Client: The target is a SnoaL-like domain protein from Mycolicibacterium.

Target sequence: MTTAEQARALIGSFAEALNRRDASALASLFTEDADFVDFRGHWLRGRPAIRDGHIRAFDGLLAAGTTTWRDVTVDDLGHGLLVCHGLWTIAAHEHPDGSHVPERQGVITFLIESTADGLRIRAGQNTEQT

Starting antibody Fv: VH: QVQLQQSRAELARPGASVKMSCKASGYTFTSKSIQWVKQRPGQALEWIGYIVIGDGYTKNNQKFKDKATLTADKSSSTAYMQLSSLTSDDSAVYYCARLYYGGSYWGQGTTLTVSS VL: DIVLTQSPAILSVTPGDSVSLSCRASQSVIDDLHWYQQRSHESPRLLITYTSYSASGIPSRFSGNGSGTDFTLNINSVETEDFGMYFCQQRYTEPYTFGGGTKLEIK

Co-folded model of the target and the binder:
């Protein structure tokens, strides 16, 4: 697989972990010292905080729904670094209590780093489009 | 719908340990974290920690690190909290709760009385 | 730990009055602030999540606003079933913390 194909696979794994509500699997996609800023502006510093923050999200706004990518762009910067953008959609759905959630869309910027164990997310920033 | 059924009230002596349970039932397709909360009579709620039933991951309030041990049995969808080295300060109602967007499910509470 | 300070400690009102309850955080929690009601001898019930979003089944007379460190729960036209304790909670960072509560009681 090319480096770009590996980056797309990593970003695919990100959505798969969200859709399983698997915070441990999600956090394992990041470097130990990674940063993630969620769409509400929570700054999660380090892999443990990224895990804990997504447990909270899966207990809240991400409790239901299916995340898909409308598009994924990959820009290989060289030196083992890539900048990627994932354009996400969560289709309209219902929470367990029957409340309606309309379709949501947004963009995640990923900084991806080559490591001894393969590609990992070094930083991410999620912005929801209103 | 999710329901949380907690174990019966406990009476214990200082220095003992007790283990209480929280059984989850109903359909769910969301996170299986179970929160634990302490409330002494007439006082505010105090967060103890949570456990993710699916993989046993826990996060504890450091205040309760040596007091409360959270475990789970995935096959029965039951979370447990063991309180050790009991003192009168541990006399309280203990709630389990499951959070989700737009709501929360709370157990009925388990009352612990620690007396000599 | 993030300290949440609720005021007033006790609020005595007549049914039909409109009231506001305050919750102040010792540091920013952005919007990750939630309000619970607890009637005597009952488990807590979520009223408002993420500052201003009503929980499922909550009457429209309950509303919330604020951001950062300063948050308000509003109850328009208090009804007799509204008397009891009200707590705010932050889930921005562990340990999650609750405010000390406001008792809403009949005048």
């Amino acid at each position: 697989m090319t480096t770009a194909e590996q980056a797309r696979a990593l970003i695919g794994s990100f959505a798969e972990a969200l859709n399983r509500r698997d915070a441990s699997a999600l956090a394992s996609l990041f470097t130990e010292d990674a940063d993630f800023v969620d769409f509400r502006g929570h700054w999660l510093r380090g892999r443990p905080a990224i895990r804990d923050g997504h447990i909270r999200a899966f207990d809240g706004l991400l409790a239901a729904g299916t995340t898909t990518w409308r598009d994924v762009t990959v820009d290989d910067l060289g030196h083992g670094l890539l900048v990627c953008h994932g354009l996400w959609t969560i289709a309209a759905h219902e929470h367990p209590d029957g409340s309606h959630v309309p379709e949501r869309q947004g963009v995640i910027t990923f900084l991806i780093e080559s490591t001894a164990d393969g590609l990992r997310i070094r930083a991410g920033q999620n912005t929801e489009q209103t | 719908q999710v329901q949380l059924q907690q174990s019966r009230a406990e009476l214990a002596r200082p220095g003992a340990s007790v283990k209480m349970s929280c059984k989850a039932s109903g359909y769910t397709f969301t996170s299986k974290s179970i929160q634990w909360v302490k409330q002494r009579p007439g006082q505010a709620l105090e967060w103890i920690g949570y456990i993710v039933i699916g993989d046993g991951y826990t996060k504890n309030n450091q205040k309760f690190k040596d007091k409360a041990t959270l475990t789970a049995d995935k096959s029965s969808s039951t979370a447990y909290m063991q309180l050790s080295s009991l003192t009168s300060d541990d006399s309280a109602v203990y709630y389990c709760a499951r959070l989700y967007y737009g709501g929360s499910y709370w157990g009925q509470g388990t009352t612990l009385t620690v007396s000599s | 730990d993030i300290v949440l300070t609720q005021s007033p400690a006790i609020l005595s009102v007549t049914p039909g009055d409109s009231v506001s309850l305050s919750c102040r955080a010792s540091q920013s929690v952005i919007d990750d602030l939630h309000w619970y009601q607890q009637r005597s001898h009952e488990s807590p019930r979520l009223l408002i999540t993420y500052t201003s979003y009503s929980a499922s089944g909550i009457p429209s007379r309950f509303s919330g606003n604020g951001s950062g460190t300063d948050f308000t729960l509003n109850i328009n036209s208090v009804e007799t079933e509204d008397f009891g304790m009200y707590f705010c909670q932050q889930r921005y960072t562990e340990p999650y913390t609750f405010g000390g509560g406001t008792k809403l009681e009949i005048k």

Consultant: All structures and binding effects here are predicted, not measured.

Client: Is binding diminished in the mutant with HC Y100S and LC R91Q, numbering each chain sequentially?

Consultant: Yes, predicted binding is diminished. In the incumbent, our best design so far, HC Y100 in CDR-H3 rests against target D97 and forms a backbone hydrogen bond with target D59. LC R91 in CDR-L3 has a backbone hydrogen bond to target R56. The mutant has no reliable pose, and either mutation could be responsible.

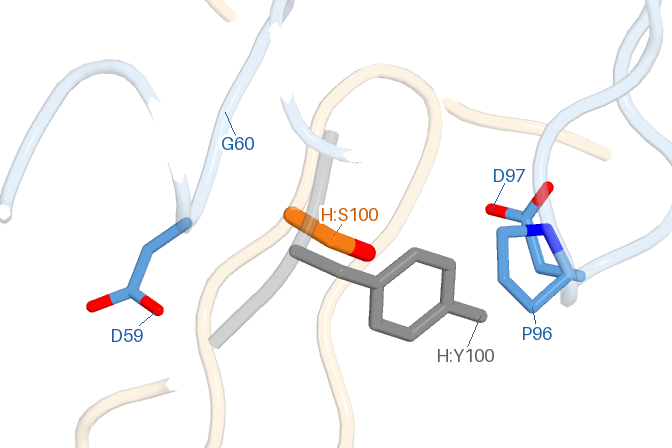
HC Y100S near target D59 and D97, with the old side chain gray, the new one orange and target residues blue. Dashes in these pictures mark polar contacts in a single prediction; only those that persist from model to model count as bonds in the text.

Client: Would LC Y53I, Y92R and E94Q together bind more weakly than the incumbent, or more strongly?

Consultant: More weakly, the prediction suggests. LC Y53 has no steady contact, but LC Y92 leans on target H42 and LC E94 forms a salt bridge with target R56. Adding positive charge and removing negative charge near that arginine may be unfavorable, though the mutant's placement is uncertain.

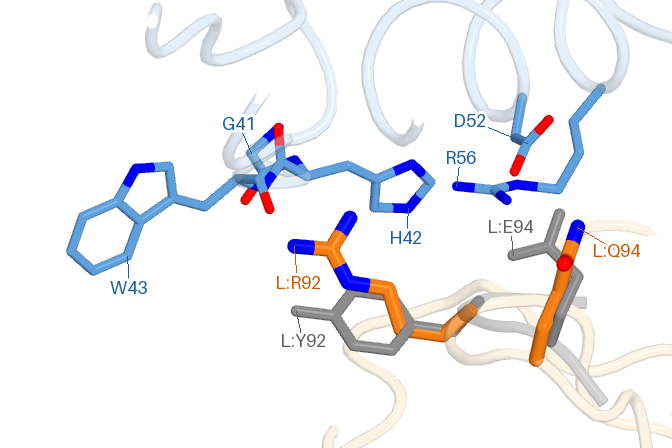
LC Y92R and E94Q overlaid on the earlier pose, near target H42, D52 and R56.

Client: Say what HC K59I does to the interaction.

Consultant: It loosens the modelled interaction. This CDR-H2 lysine forms a salt bridge with target D52. Isoleucine cannot, and its branching near the backbone may also fit poorly. With no dependable pose, the cause stays open.

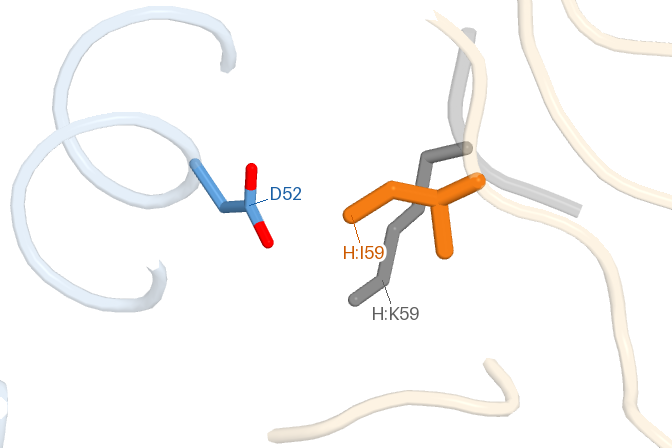
HC K59I beside target D52.

Client: Does HC Y50I diminish binding?

Consultant: Yes, as predicted here. The CDR-H2 tyrosine lies against I55 on a target helix. The mutant does not dock convincingly, perhaps because isoleucine lacks the ring's reach and the hydroxyl.

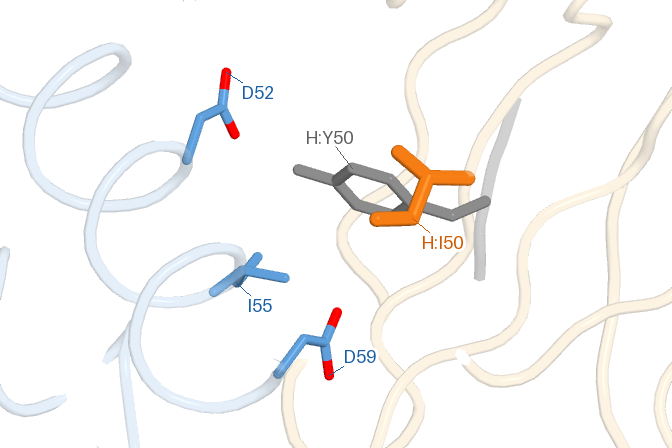
HC Y50I overlaid on the earlier pose, near target D52, I55 and D59.

Client: Would HC Y57I with LC D32I be weaker or stronger?

Consultant: Weaker, by prediction. HC Y57 in CDR-H2 covers target R51 and I55 and hydrogen-bonds to target D52, a dual role isoleucine cannot fill. LC D32 in CDR-L1 has no steady contact, but may share the blame. No clear pose emerges.

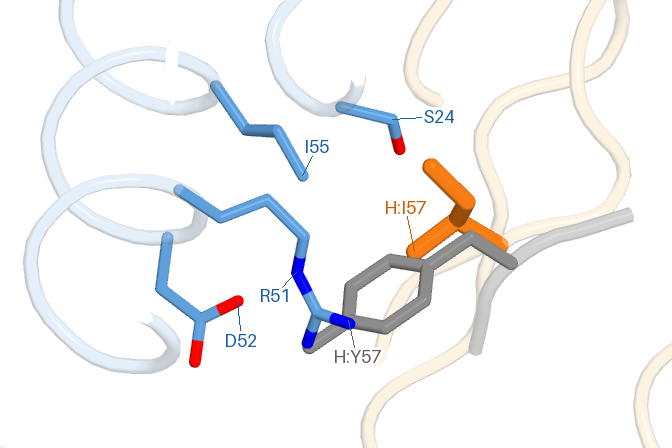
HC Y57I near target R51, D52 and I55.

Client: What do HC Y50F, Y57F and Y101K do together?

Consultant: They loosen the predicted interaction and leave the pose unresolved. The phenylalanines keep their rings but lose their hydroxyls, including the one able to reach target D52 from HC 57. Lysine replaces a CDR-H3 ring lying against target G60, L61 and H95. These effects cannot be separated.

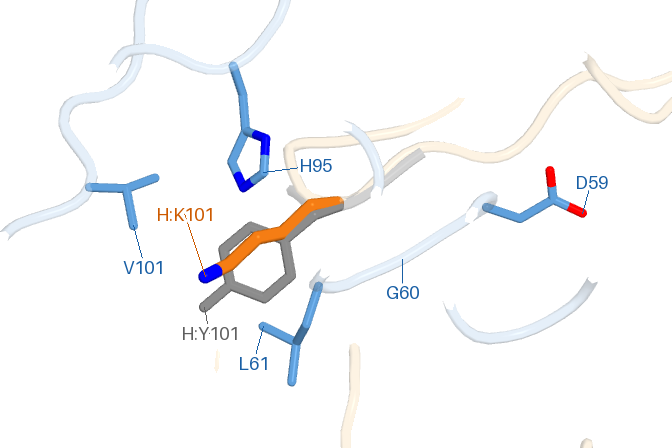
HC Y101K overlaid on the earlier pose, near target G60, L61 and H95.

Client: Is binding diminished with HC S31G, Y57K and L99F?

Consultant: Yes, it is expected to be. HC S31 in CDR-H1 touches target F58 and hydrogen-bonds to target D59, while HC L99 only grazes that aspartate. Losing the serine hydroxyl, enlarging HC 99 or putting lysine near target R51 could each hurt, but there is no trustworthy pose to check.

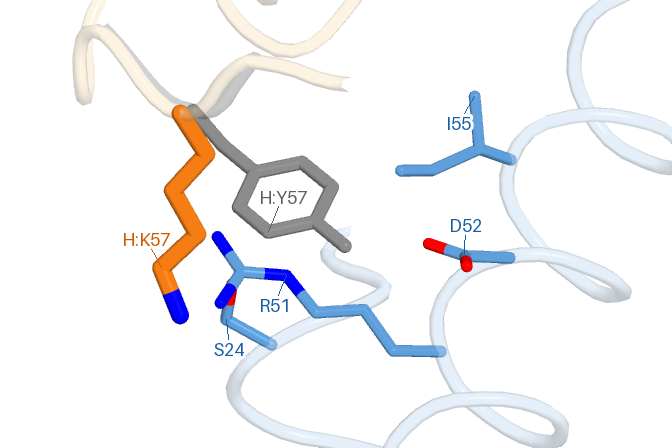
HC Y57K overlaid on the earlier pose, near target R51, D52 and I55.

Client: Would LC T93D bind more weakly or more strongly?

Consultant: More strongly in the model, so it becomes the incumbent. The CDR-L3 threonine hardly reaches target R56, whereas aspartate settles against target H42. Negative charge plausibly suits this histidine and arginine neighborhood. The gain comes despite losing the backbone bond between HC Y100 and target D59.

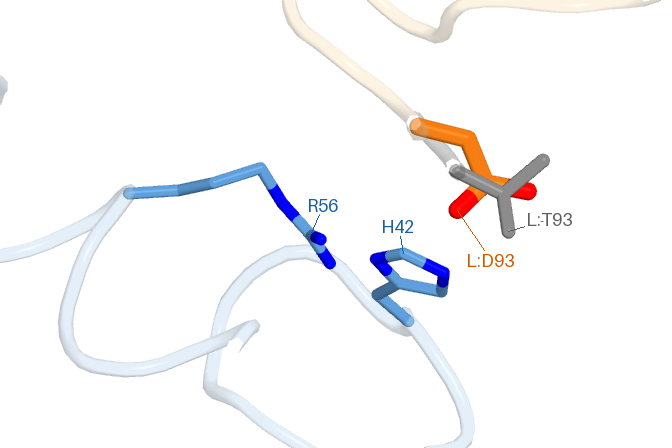
LC T93D near target H42 and R56.

Client: Say what LC D31W and Y96W do to the interaction.

Consultant: They loosen it greatly, with no credible pose predicted. LC D31 in CDR-L1 forms a salt bridge with target R40, and LC Y96 in CDR-L3 lies against target R56. Two bulky tryptophans may crowd these arginines, and one also removes a complementary charge.

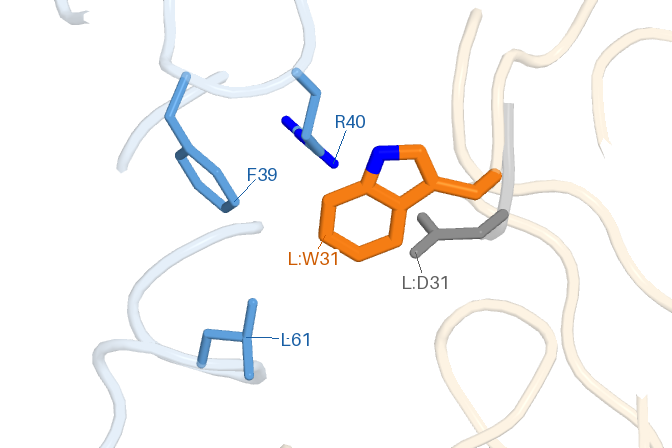
LC D31W near target F39, R40 and L61.

Client: Does HC L99A diminish binding?

Consultant: No, predicted binding is enhanced, and the mutation is kept. Both side chains merely brush target D59. Elsewhere, HC Y50 gains a hydrogen bond to target D52, HC Y100 regains its backbone bond to target D59, and LC I30 meets target G41. A smaller residue may let CDR-H3 seat better.

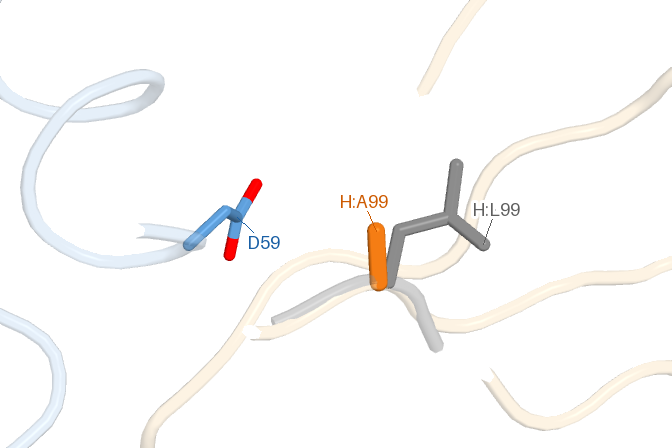
HC L99A beside target D59.

Client: Would LC Y92F be weaker or stronger?

Consultant: Probably neither; the predictions are roughly equal, so the incumbent stays. Phenylalanine preserves the packing against target H42 and the backbone bonds to target H42 and R56, suggesting the hydroxyl is dispensable. HC Y50 loses its bond to target D52 without evident cost.

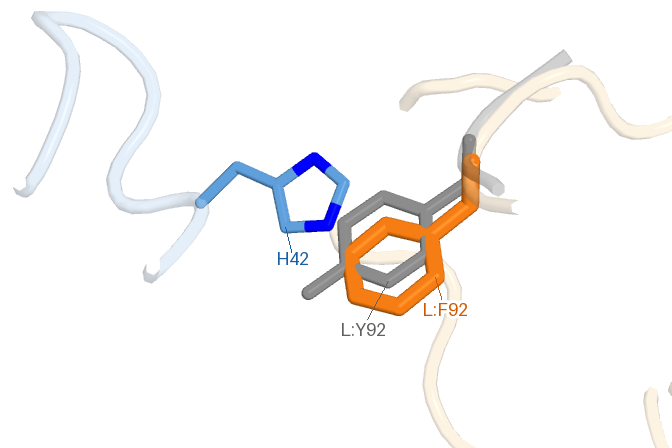
LC Y92F beside target H42.

Client: What do HC Y101F and LC R91D do?

Consultant: They tighten the computed interaction, and both carry forward. HC F101 retains the contacts with target G60, L61 and H95. LC D91 makes a backbone bond to target R56, which the arginine was now scarcely touching. LC D32 gains a salt bridge with target R40, and LC Y53 hydrogen-bonds to target D97 and S99, although a few other contacts disappear. Reversing the charge near a target arginine may help, but neither mutation is isolated.

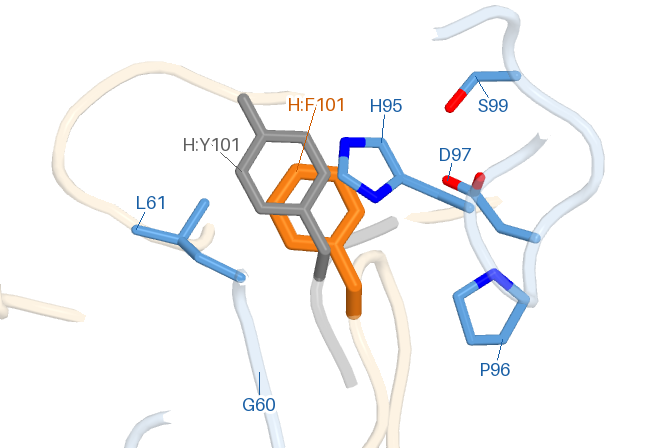
HC Y101F near target G60, L61 and H95.

Client: Is binding diminished with HC F29T, HC G103L and LC Y92F?

Consultant: No, it is enhanced in the prediction, giving a new incumbent. Neither HC position steadily touches the target before or after, and LC F92 keeps the tyrosine's contacts. HC A99 and F101 now engage target D59, and HC Y100 reaches target A63, while LC D31 and Y50 release target R40. Since LC Y92F alone was neutral earlier, the HC mutations may act indirectly through loop shape.

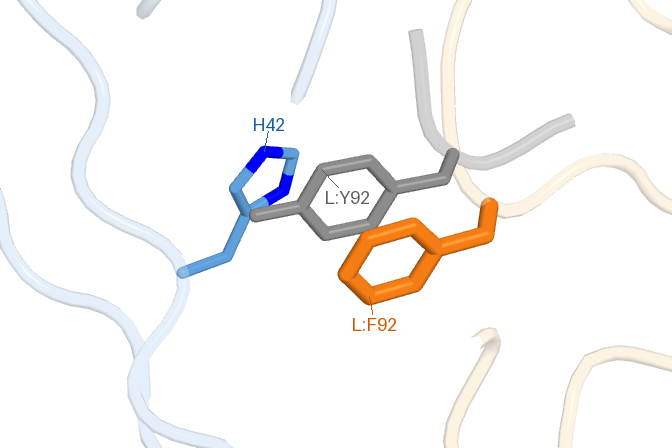
LC Y92F beside target H42.

Client: Would HC K59L, LC D31S and LC D93S together be weaker or stronger?

Consultant: About equal, as modelled, and they are not kept. HC L59 still touches target D52 but loses the salt bridge. LC S93 gives up the one its aspartate has by now formed with target R56, and LC 31 only skims target R40 either way. Neither bridge looks essential here, so lost charge may not fully explain HC K59I.

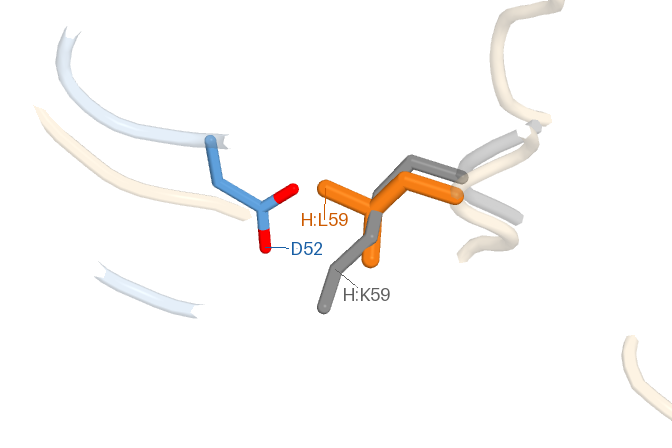
HC K59L beside target D52.

Client: Say what HC T30P and LC E94P do to the interaction.

Consultant: They tighten the predicted interaction, and both are kept. HC P30 in CDR-H1 nestles against target R21 and F58, where threonine had no steady contact. LC P94 abandons glutamate's salt bridge with target R56 but also removes a like charge near target D52. HC S31 and Y50 gain hydrogen bonds to target D59 and D52 respectively, while LC Y96 leaves target R56. Proline may also stiffen the loops, but the credit cannot be divided.

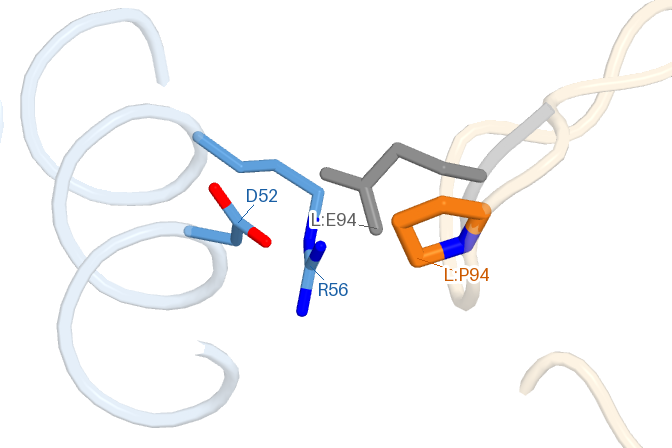
LC E94P near target D52 and R56.

Client: Which design is best overall?

Consultant: That last mutant, with a confidently modelled interface and far better predicted binding than the start. It carries HC F29T, T30P, L99A, Y101F and G103L, plus LC R91D, Y92F, T93D and E94P.

Final sequence: VH: QVQLQQSRAELARPGASVKMSCKASGYTTPSKSIQWVKQRPGQALEWIGYIVIGDGYTKNNQKFKDKATLTADKSSSTAYMQLSSLTSDDSAVYYCARAYFGLSYWGQGTTLTVSS VL: DIVLTQSPAILSVTPGDSVSLSCRASQSVIDDLHWYQQRSHESPRLLITYTSYSASGIPSRFSGNGSGTDFTLNINSVETEDFGMYFCQQDFDPPYTFGGGTKLEIK

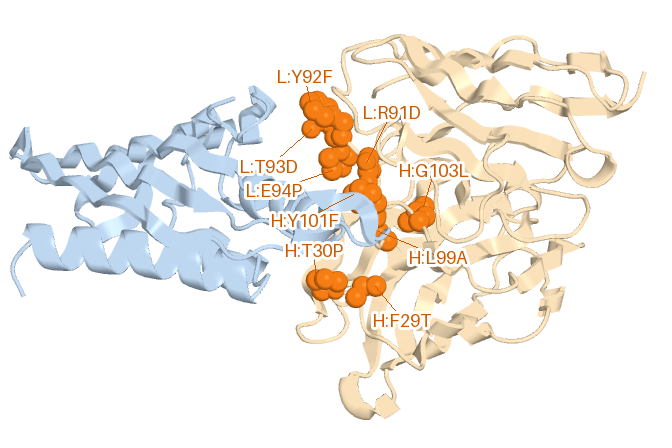
The final complex, with the target pale blue, the binder pale orange and mutated side chains as orange spheres.

Client: What does this target want from a binder?

Consultant: The predictions favor gripping the target helix from R51 to D59, with tyrosines at HC 50 and 57 covering I55 and hydrogen-bonding to D52. Target D59 is met by serine at HC 31 and the CDR-H3 backbone, with a small residue preferred at HC 99.

Around that helix, they favor aromatic rings at HC 101, against target G60 and H95, and at LC 92, against target H42; neither needs a hydroxyl. Aspartates at LC 32, 91 and 93 suit the region around target R40, H42 and R56, though individual salt bridges can be dispensable. Prolines at HC 30 and LC 94 are favored as a pair.

Avoid isoleucine at HC 50 or 59. On the less certain evidence of combined mutations, also avoid replacing HC Y57, adding positive charge near the target's arginines, or crowding them with tryptophans.